Client: The target is the ribosomal processing cysteine protease Prp: MIQVKLTKEKNKTTITARGHAQYSVKGSDIVCASFSTLLTHTVNNCTDVAVKDERGLFTAKFEDVNSIGNQTMLKAFENTVNQLAEQYGKYITVEEVSL

The starting nanobody, numbered sequentially along its chain, is: EVQLVESGGGVVQPGGSLRLSCAASGFSFLISIMSWVRQAPGKGPEWVSSIFPITDAARYADSVKGRFTISRDNSKNTLYLQMNSLRPEDTALYYCARDWGYPGGGGYDYSSQGTLVTVSS

Here is the predicted structure of the unmutated complex.
Amino acid sequence: MIQVKLTKEKNKTTITARGHAQYSVKGSDIVCASFSTLLTHTVNNCTDVAVKDERGLFTAKFEDVNSIGNQTMLKAFENTVNQLAEQYGKYITVEEVSL
Amino acid sequence: EVQLVESGGGVVQPGGSLRLSCAASGFSFLISIMSWVRQAPGKGPEWVSSIFPITDAARYADSVKGRFTISRDNSKNTLYLQMNSLRPEDTALYYCARDWGYPGGGGYDYSSQGTLVTVSS
């Protein structure tokens, strides 16, 4: 189970992800690979993003949420990750929090 | 500067095990797809396994499924390959690579020098 949390603040957005692919569970690896590619794509095409991994909790912090480029990438991420969770809810969940 | 340094190769009997390590520096390991590639004597490179960042989703060549396990330790910037039930046909130079493209598609932008694994009686 991948647990995704998207936290929106006035001037920053934080995405956290926790969970590992279960080896040999059919379908789990595809969803995990898809999510990894989606988040990596978002991080690599945004500016002013800090990433870290602490004890299996991956965190990406976007400090420039008002640029048009970052807004576009973050909206696309949000839309797509919610579609993944709708279709593959056994493997991925998304929590959205606005502060 | 990107550096990939692997270790753990050697000579082992059929059915034996080895664990390869690949220490990475000079790039963001946390968000990189990492791969193991091998090259048997007289043959071209063969993709062995890849691990996706974040979720650690793993893919394997059919020839190694169920015997090899790829893993990573982000706190040490280190990639691993646990090789079990080794066979003579696993004899090859093994190297790690940062995968910039599709896993198995040959889009490696950096690779290590390689460590020799010999499986023989």
């Amino acid at each position: 189970m991948i647990q995704v949390k998207l936290t929106k603040e006035k001037n920053k957005t934080t995405i956290t992800a926790r969970g590992h692919a279960q080896y040999s569970v059919k379908g789990s690896d595809i969803v995990c690979a898809s999510f990894s590619t989606l988040l990596t794509h978002t991080v690599n095409n945004c500016t002013d993003v800090a990433v870290k991994d602490e004890r299996g909790l991956f965190t990406a912090k976007f400090e420039d949420v008002n640029s048009i480029g970052n807004q576009t990438m973050l909206k696309a991420f949000e839309n797509t990750v919610n579609q993944l969770a709708e279709q593959y809810g056994k493997y991925i969940t998304v929590e959205e929090v606005s502060l | 500067e990107v550096q990939l340094v692997e270790s753990g190769g050697g000579v082992v009997q059929p059915g034996g095990s080895l664990r390869l390590s690949c220490a990475a520096s000079g790039f963001s390991f946390l968000i990189s797809i990492m791969s193991w590639v091998r090259q048997a004597p007289g043959k071209g490179p063969e993709w062995v396994s890849s691990i996706f960042p974040i979720t650690d989703a793993a893919r394997y060549a059919d020839s190694v499924k169920g015997r090899f396990t790829i893993s990573r330790d982000n706190s040490k910037n280190t990639l691993y390959l646990q090789m079990n039930s080794l066979r003579p046909e696993d004899t090859a130079l093994y190297y790690c690579a940062r995968d910039w493209g599709y896993p198995g598609g040959g889009g490696y932008d950096y690779s290590s020098q390689g460590t020799l694994v010999t499986v023989s009686s």

Consultant: Every structure and binding outcome here is predicted rather than measured.

Client: Does putting leucine in place of the nanobody's Pro53, threonine in place of Ile54 and glutamate in place of Ala57 improve binding?

Consultant: No, predicted binding gets worse. Neither version has a reliable pose, so contacts cannot say why. The starting nanobody remains our reference, the best design so far.

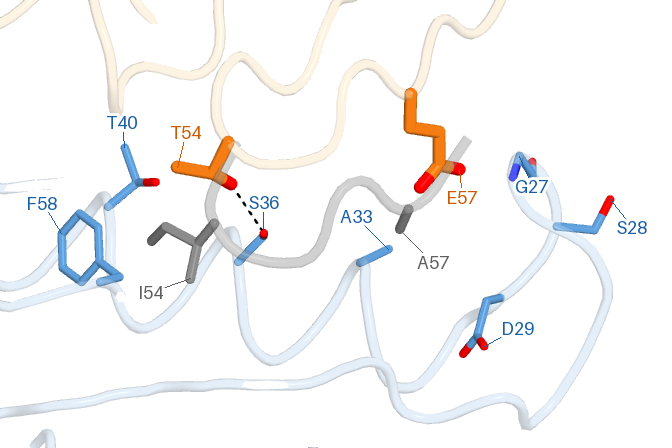
Thr54 and Glu57 near Prp's Asp29, Ser36 and Phe58, with old side chains gray, new ones orange and target residues blue. Each close-up shows one of several predicted models, with close polar atoms joined by dashes; a bond that most other predictions lack is treated as absent in the text.

Client: Does lysine in place of Leu30, with histidine in place of Pro53, weaken or strengthen binding?

Consultant: It weakens predicted binding. The nanobody's placement stays uncertain, leaving no contacts to interpret.

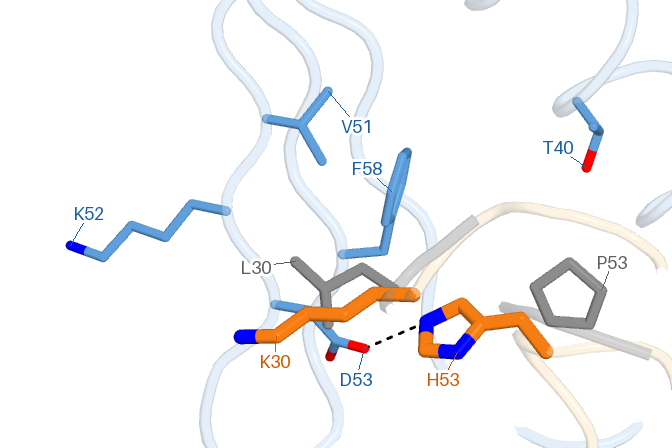
Lys30 and His53 with Prp's Thr40, Val51 and Phe58.

Client: Explain what methionine in place of Ser28 and serine in place of Thr55 do.

Consultant: They impair modelled binding. Without a dependable pose before or after, the cause is unclear.

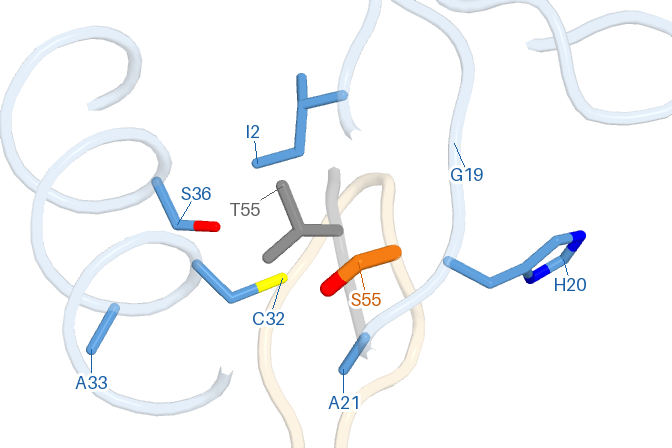
Ser55 with Prp's Ala21, Cys32 and Ser36.

Client: What's the verdict on threonine in place of Ile31 and glutamine in place of Pro53?

Consultant: Unfavorable: weaker predicted binding. Both mutations add polarity, but there is no settled interface to connect that to the result.

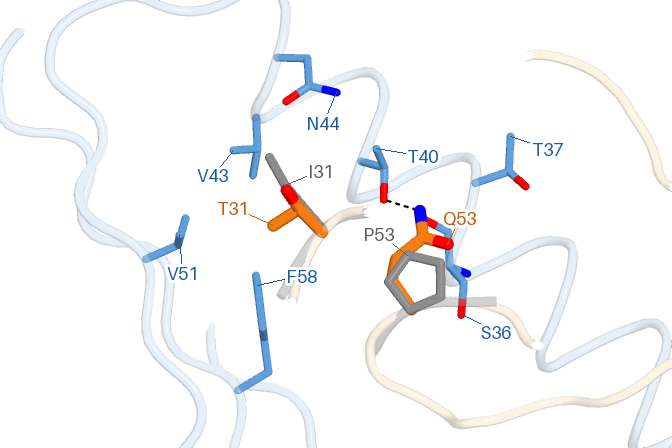
Thr31 and Gln53 with Prp's Ser36, Thr40 and Phe58.

Client: Do asparagine in place of Leu30 and leucine in place of both Ile31 and Phe52 improve binding?

Consultant: No, computed binding is worse, again with no trustworthy pose to explain it. The starting nanobody is still the reference.

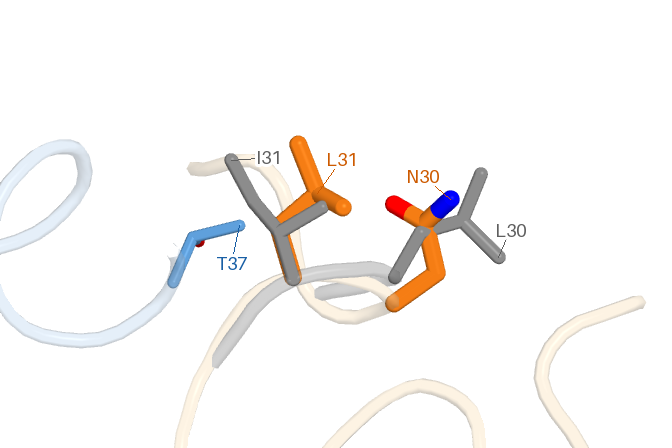
Asn30 and Leu31 near Prp's Thr37, with the old binder laid onto the new pose.

Client: Do arginine in place of Ser28, isoleucine in place of Leu30 and tyrosine in place of Phe52 weaken or strengthen binding?

Consultant: They greatly strengthen predicted binding, and this mutant becomes the reference. A defined pose emerges: Arg28 hydrogen-bonds to the backbone of Prp's Val49, Ile30 rests against the target's strand residues Val51, Lys52 and Phe58, and Tyr52 lies on its helical Ala33 and Ser36. A branched hydrophobic side chain plausibly suits that strand surface, but the mutations arrive together, so none earns the credit alone.

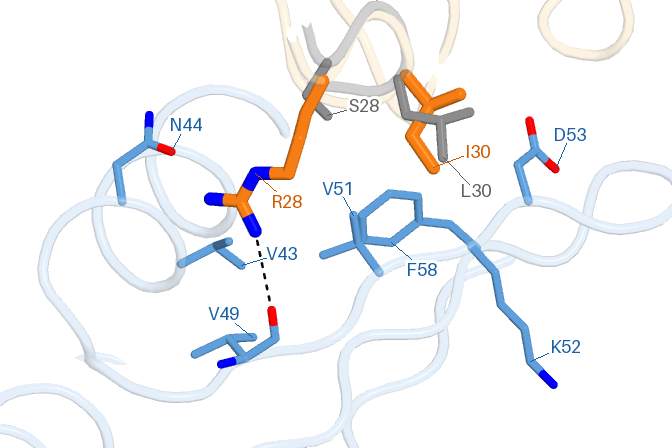
Arg28 and Ile30 with Prp's Val49, Val51, Lys52 and Phe58.

Client: What do tryptophan in place of Thr55 and methionine in place of Ala57 do to binding?

Consultant: They impair it in the prediction. Thr55 touches Prp's Ile2 and Cys32 and hydrogen-bonds to Ser36 and the backbones of Ala21 and Cys32. Trp55 trades those bonds for others to the target's Gly19 and Tyr23, and also reaches Ala17 and Phe35. Met57 keeps alanine's contacts with Prp's Cys32 and Ala33 and adds Tyr23, while the nanobody's Ile54 gains Prp's Phe35. The extra packing may not repay the loss of threonine's hydrogen bonds.

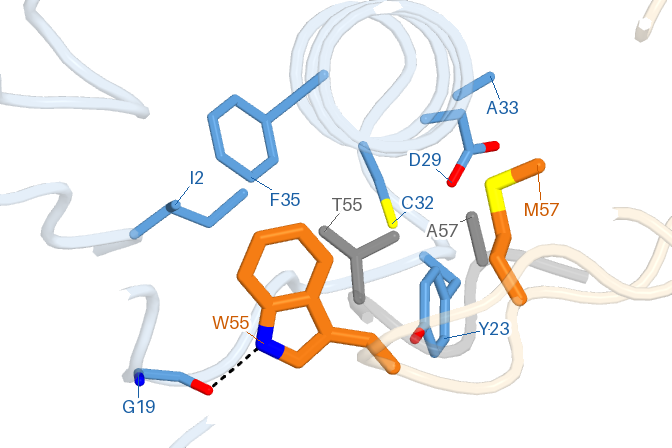
Trp55 and Met57 with Prp's Ile2, Tyr23, Cys32 and Phe35.

Client: What's the verdict on histidine in place of Arg28, phenylalanine in place of Tyr52 and leucine in place of Ile54?

Consultant: Unfavorable: much weaker predicted binding, with no reliable pose left. In the reference, Arg28 bonds to Prp's Val49, Tyr52 meets its Ala33 and Ser36, and Ile54 sits against its Leu39 and Phe58. Any of these mutations could be responsible.

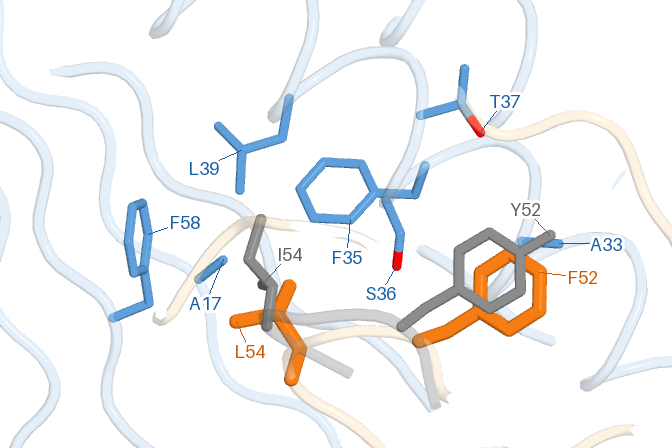
Phe52 and Leu54 with Prp's Ala33, Ser36, Leu39 and Phe58.

Client: Does lysine in place of Trp100 improve binding?

Consultant: Yes, predicted binding improves, and Lys100 joins the reference. Neither side chain touches Prp consistently. Elsewhere, the nanobody's Asp56 gains a hydrogen bond to the target's His20, so the benefit may be indirect.

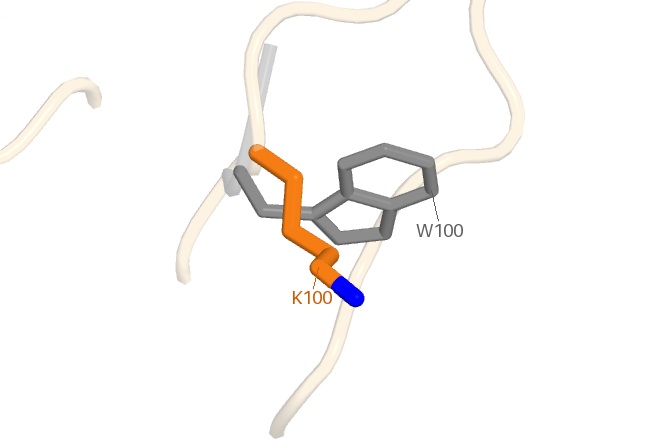
Lysine in place of Trp100, with no target residue close enough to draw.

Client: Do lysine in place of Arg59 and phenylalanine in place of Tyr102 weaken or strengthen binding?

Consultant: They strengthen modelled binding, and both are carried forward. Position 59 makes no lasting contact either way, whereas Phe102 settles against Prp's helical Thr37, which Tyr102 does not. Dropping the hydroxyl may help the ring meet threonine's methyl group, though the mutations are not separated.

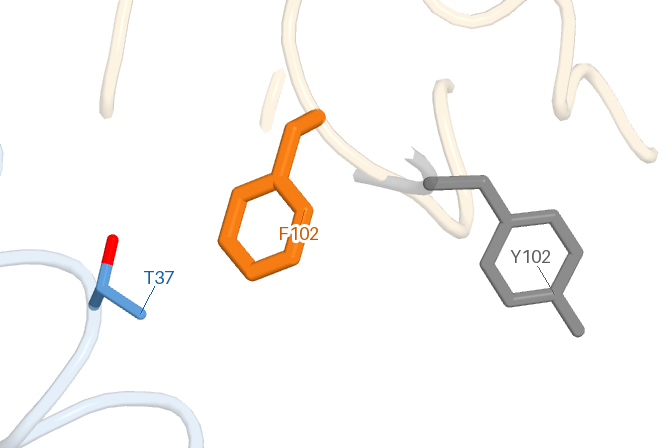
Phe102 near Prp's Thr37, with the old binder laid onto the new pose.

Client: Explain what asparagine in place of Arg28 and phenylalanine in place of Ala57 do.

Consultant: They impair predicted binding. The shorter Asn28 loses the bond to Prp's Val49 backbone and only grazes its Val51. Phe57 keeps the target's Cys32 and Ala33 and adds Ala21 and Asp29. The lost bond, or a bulky ring beside an acidic residue, may outweigh the added contact.

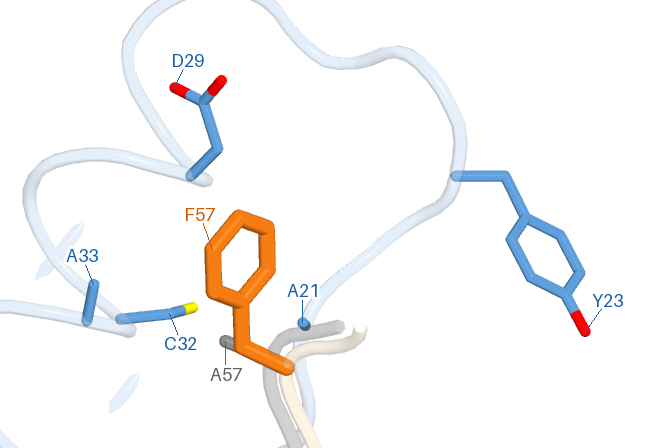
Phe57 with Prp's Ala21, Asp29, Cys32 and Ala33.

Client: What's the verdict on aspartate in place of Ile51?

Consultant: Unfavorable: far weaker computed binding. Neither residue steadily contacts Prp, yet Thr55 loses its backbone bond to the target's Ala21, and Ala57 leaves the target's Ala33. Ile51 probably supports the binding loop from within, a job that suits a charged side chain poorly.

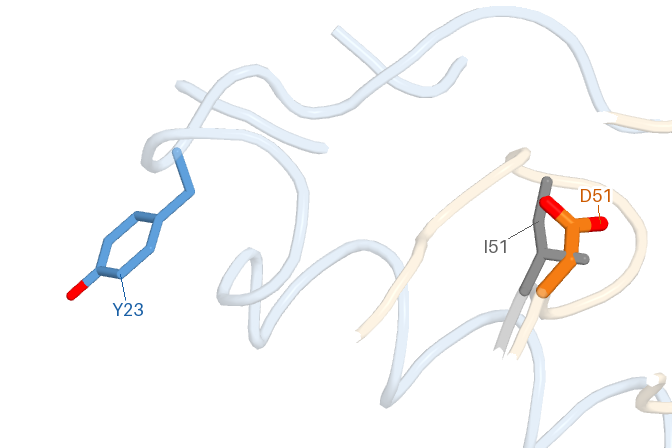
Asp51 with Prp's Tyr23.

Client: Do leucine in place of Ile54 and tryptophan in place of Ala58 improve binding?

Consultant: No, predicted binding is far worse, and the pose becomes uncertain. In the current reference, Ile54 nestles among Prp's Phe35, Leu39 and Phe58, while the nanobody's Ala58 has no stable target contact. Leucine's different branching may fit that hydrophobic patch badly, or tryptophan's bulk may distort the loop.

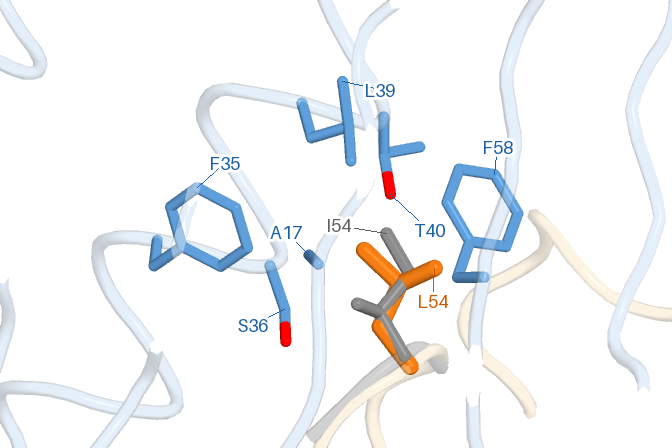
Leu54 with Prp's Phe35, Leu39 and Phe58.

Client: Does aspartate in place of Ile31 weaken or strengthen binding?

Consultant: It sharply weakens predicted binding, and the nanobody no longer docks convincingly. Ile31 leans on Prp's Phe58, and a carboxylate likely pays heavily for shedding water beside that ring. Here the effect belongs to a single mutation.

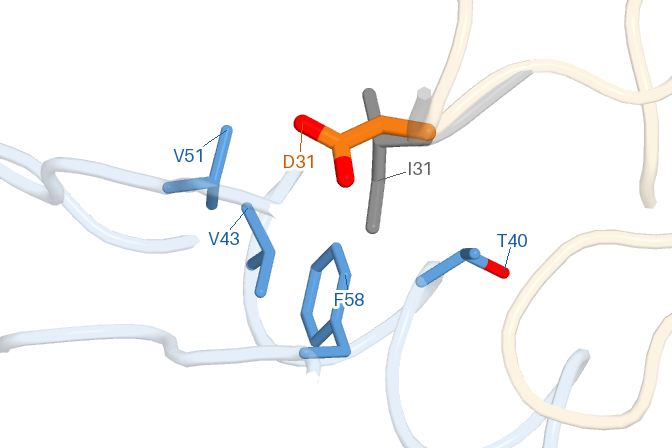
Asp31 near Prp's Val43, Val51 and Phe58, with the mutant laid onto the earlier design's pose.

Client: What do tyrosine in place of Ile30, asparagine in place of Ile31 and glycine in place of Phe102 do?

Consultant: They severely impair modelled binding and leave no clear pose. In the reference, Ile30 spans Prp's Val51, Lys52, Asp53 and Phe58, Ile31 shares that Phe58, and Phe102 covers its Thr37. Added bulk, added polarity and a missing ring could each disrupt this packing.

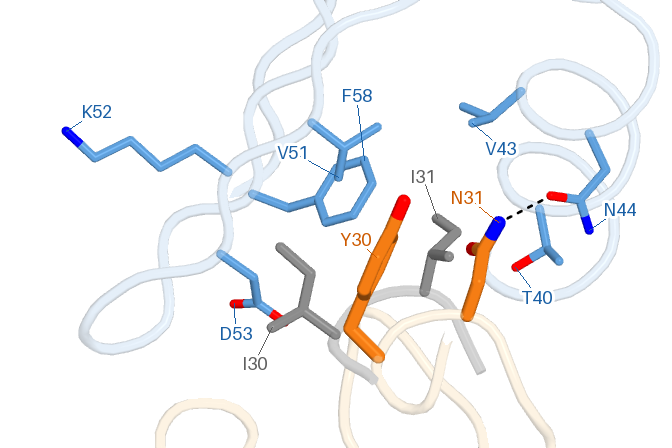
Tyr30 and Asn31 with Prp's Val51, Lys52, Asp53 and Phe58.

Client: What's the verdict on leucine in place of Ala58 and serine in place of Phe102?

Consultant: Unfavorable: much weaker expected binding. Ser102 gives up the contact with Prp's Thr37, and Leu58 gains only a brush with its Asp29. The nanobody's Asn74 also stops packing against the target's Asp53. Losing the ring is a plausible cause, but so is enlarging position 58.

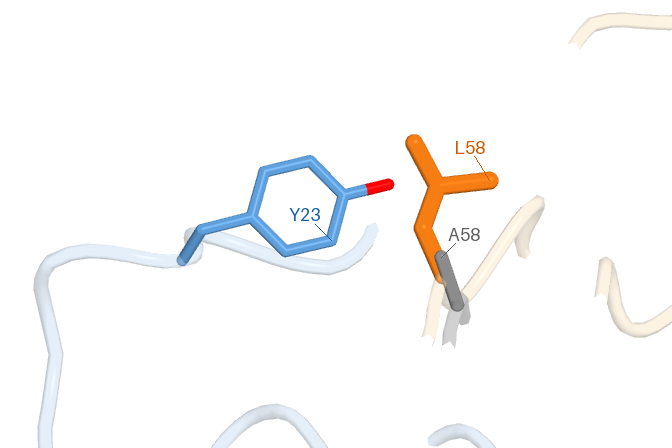
Leu58 with Prp's Tyr23.

Client: Does valine in place of Ile30 improve binding?

Consultant: No, it is roughly neutral in the prediction, so Ile30 stays. Val30 keeps Prp's Asp53 but loses its Val51, Lys52 and Phe58, suggesting that isoleucine's full reach is not essential.

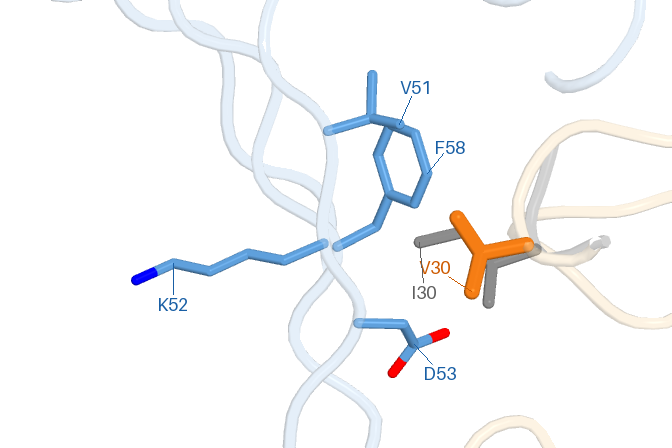
Val30 with Prp's Val51, Lys52, Asp53 and Phe58.

Client: Do phenylalanine in place of Tyr52 and leucine in place of Ile54 weaken or strengthen binding?

Consultant: They greatly weaken predicted binding. Phe52 still meets Prp's Ala33 and Ser36. Leu54 retains the target's Leu39 and Phe58 but loses Phe35, and the nanobody's Ala57 slips off Prp's Ala33. These modest shifts only partly explain so large a drop. Every mutant with Leu54 fares far worse, which casts suspicion on it, but it never appears alone, and tyrosine's hydroxyl may matter too.

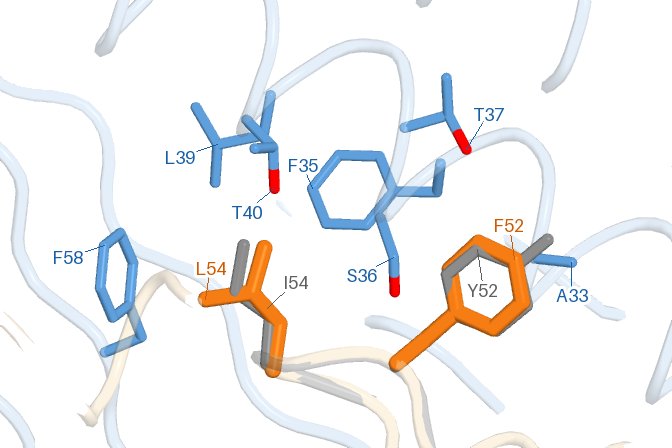
Phe52 and Leu54 with Prp's Ala33, Phe35, Ser36 and Leu39.

Client: Which design ranks best overall?

Consultant: The one carrying Arg28, Ile30, Tyr52, Lys59, Lys100 and Phe102. Its predicted binding is far better than the starting nanobody's, with moderate confidence in the interface. Its sequence is: EVQLVESGGGVVQPGGSLRLSCAASGFRFIISIMSWVRQAPGKGPEWVSSIYPITDAAKYADSVKGRFTISRDNSKNTLYLQMNSLRPEDTALYYCARDKGFPGGGGYDYSSQGTLVTVSS

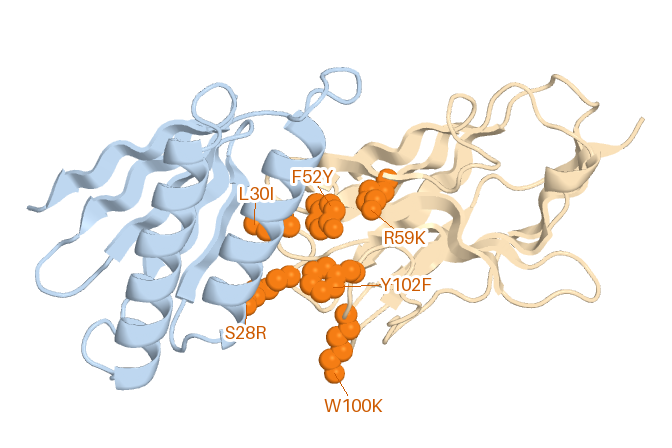
The whole final complex, with Prp pale blue, the nanobody pale orange and side chains that differ from the start as orange spheres.

Client: What does this target want from a binder?

Consultant: The predictions favor branched hydrophobic side chains around Prp's Phe58 and its neighboring strand: isoleucine or valine at nanobody position 30, isoleucine at 31, and isoleucine at 54, which also reaches the target's Phe35 and Leu39. Along Prp's helix from Cys32 to Thr37, they favor the nanobody's aromatic Tyr52 and Phe102 and its small Ala57.

Hydrogen bonds complete the modelled interface. The compact, polar Thr55 links to Prp's Ala21, Cys32 and Ser36, the Pro53 backbone to its Ser36, the long Arg28 to its Val49 backbone, and Asn74 to its Asp53. Away from direct contact, the nanobody fares better with isoleucine at 51 and lysine at 100.

The clearest thing to avoid is aspartate at 31 or 51. The predictions also lean against leucine at 54, bulky residues at 55, 57 or 58, replacing Pro53, shortening Arg28 and removing the ring at 102, although those cautions rest on combined mutations.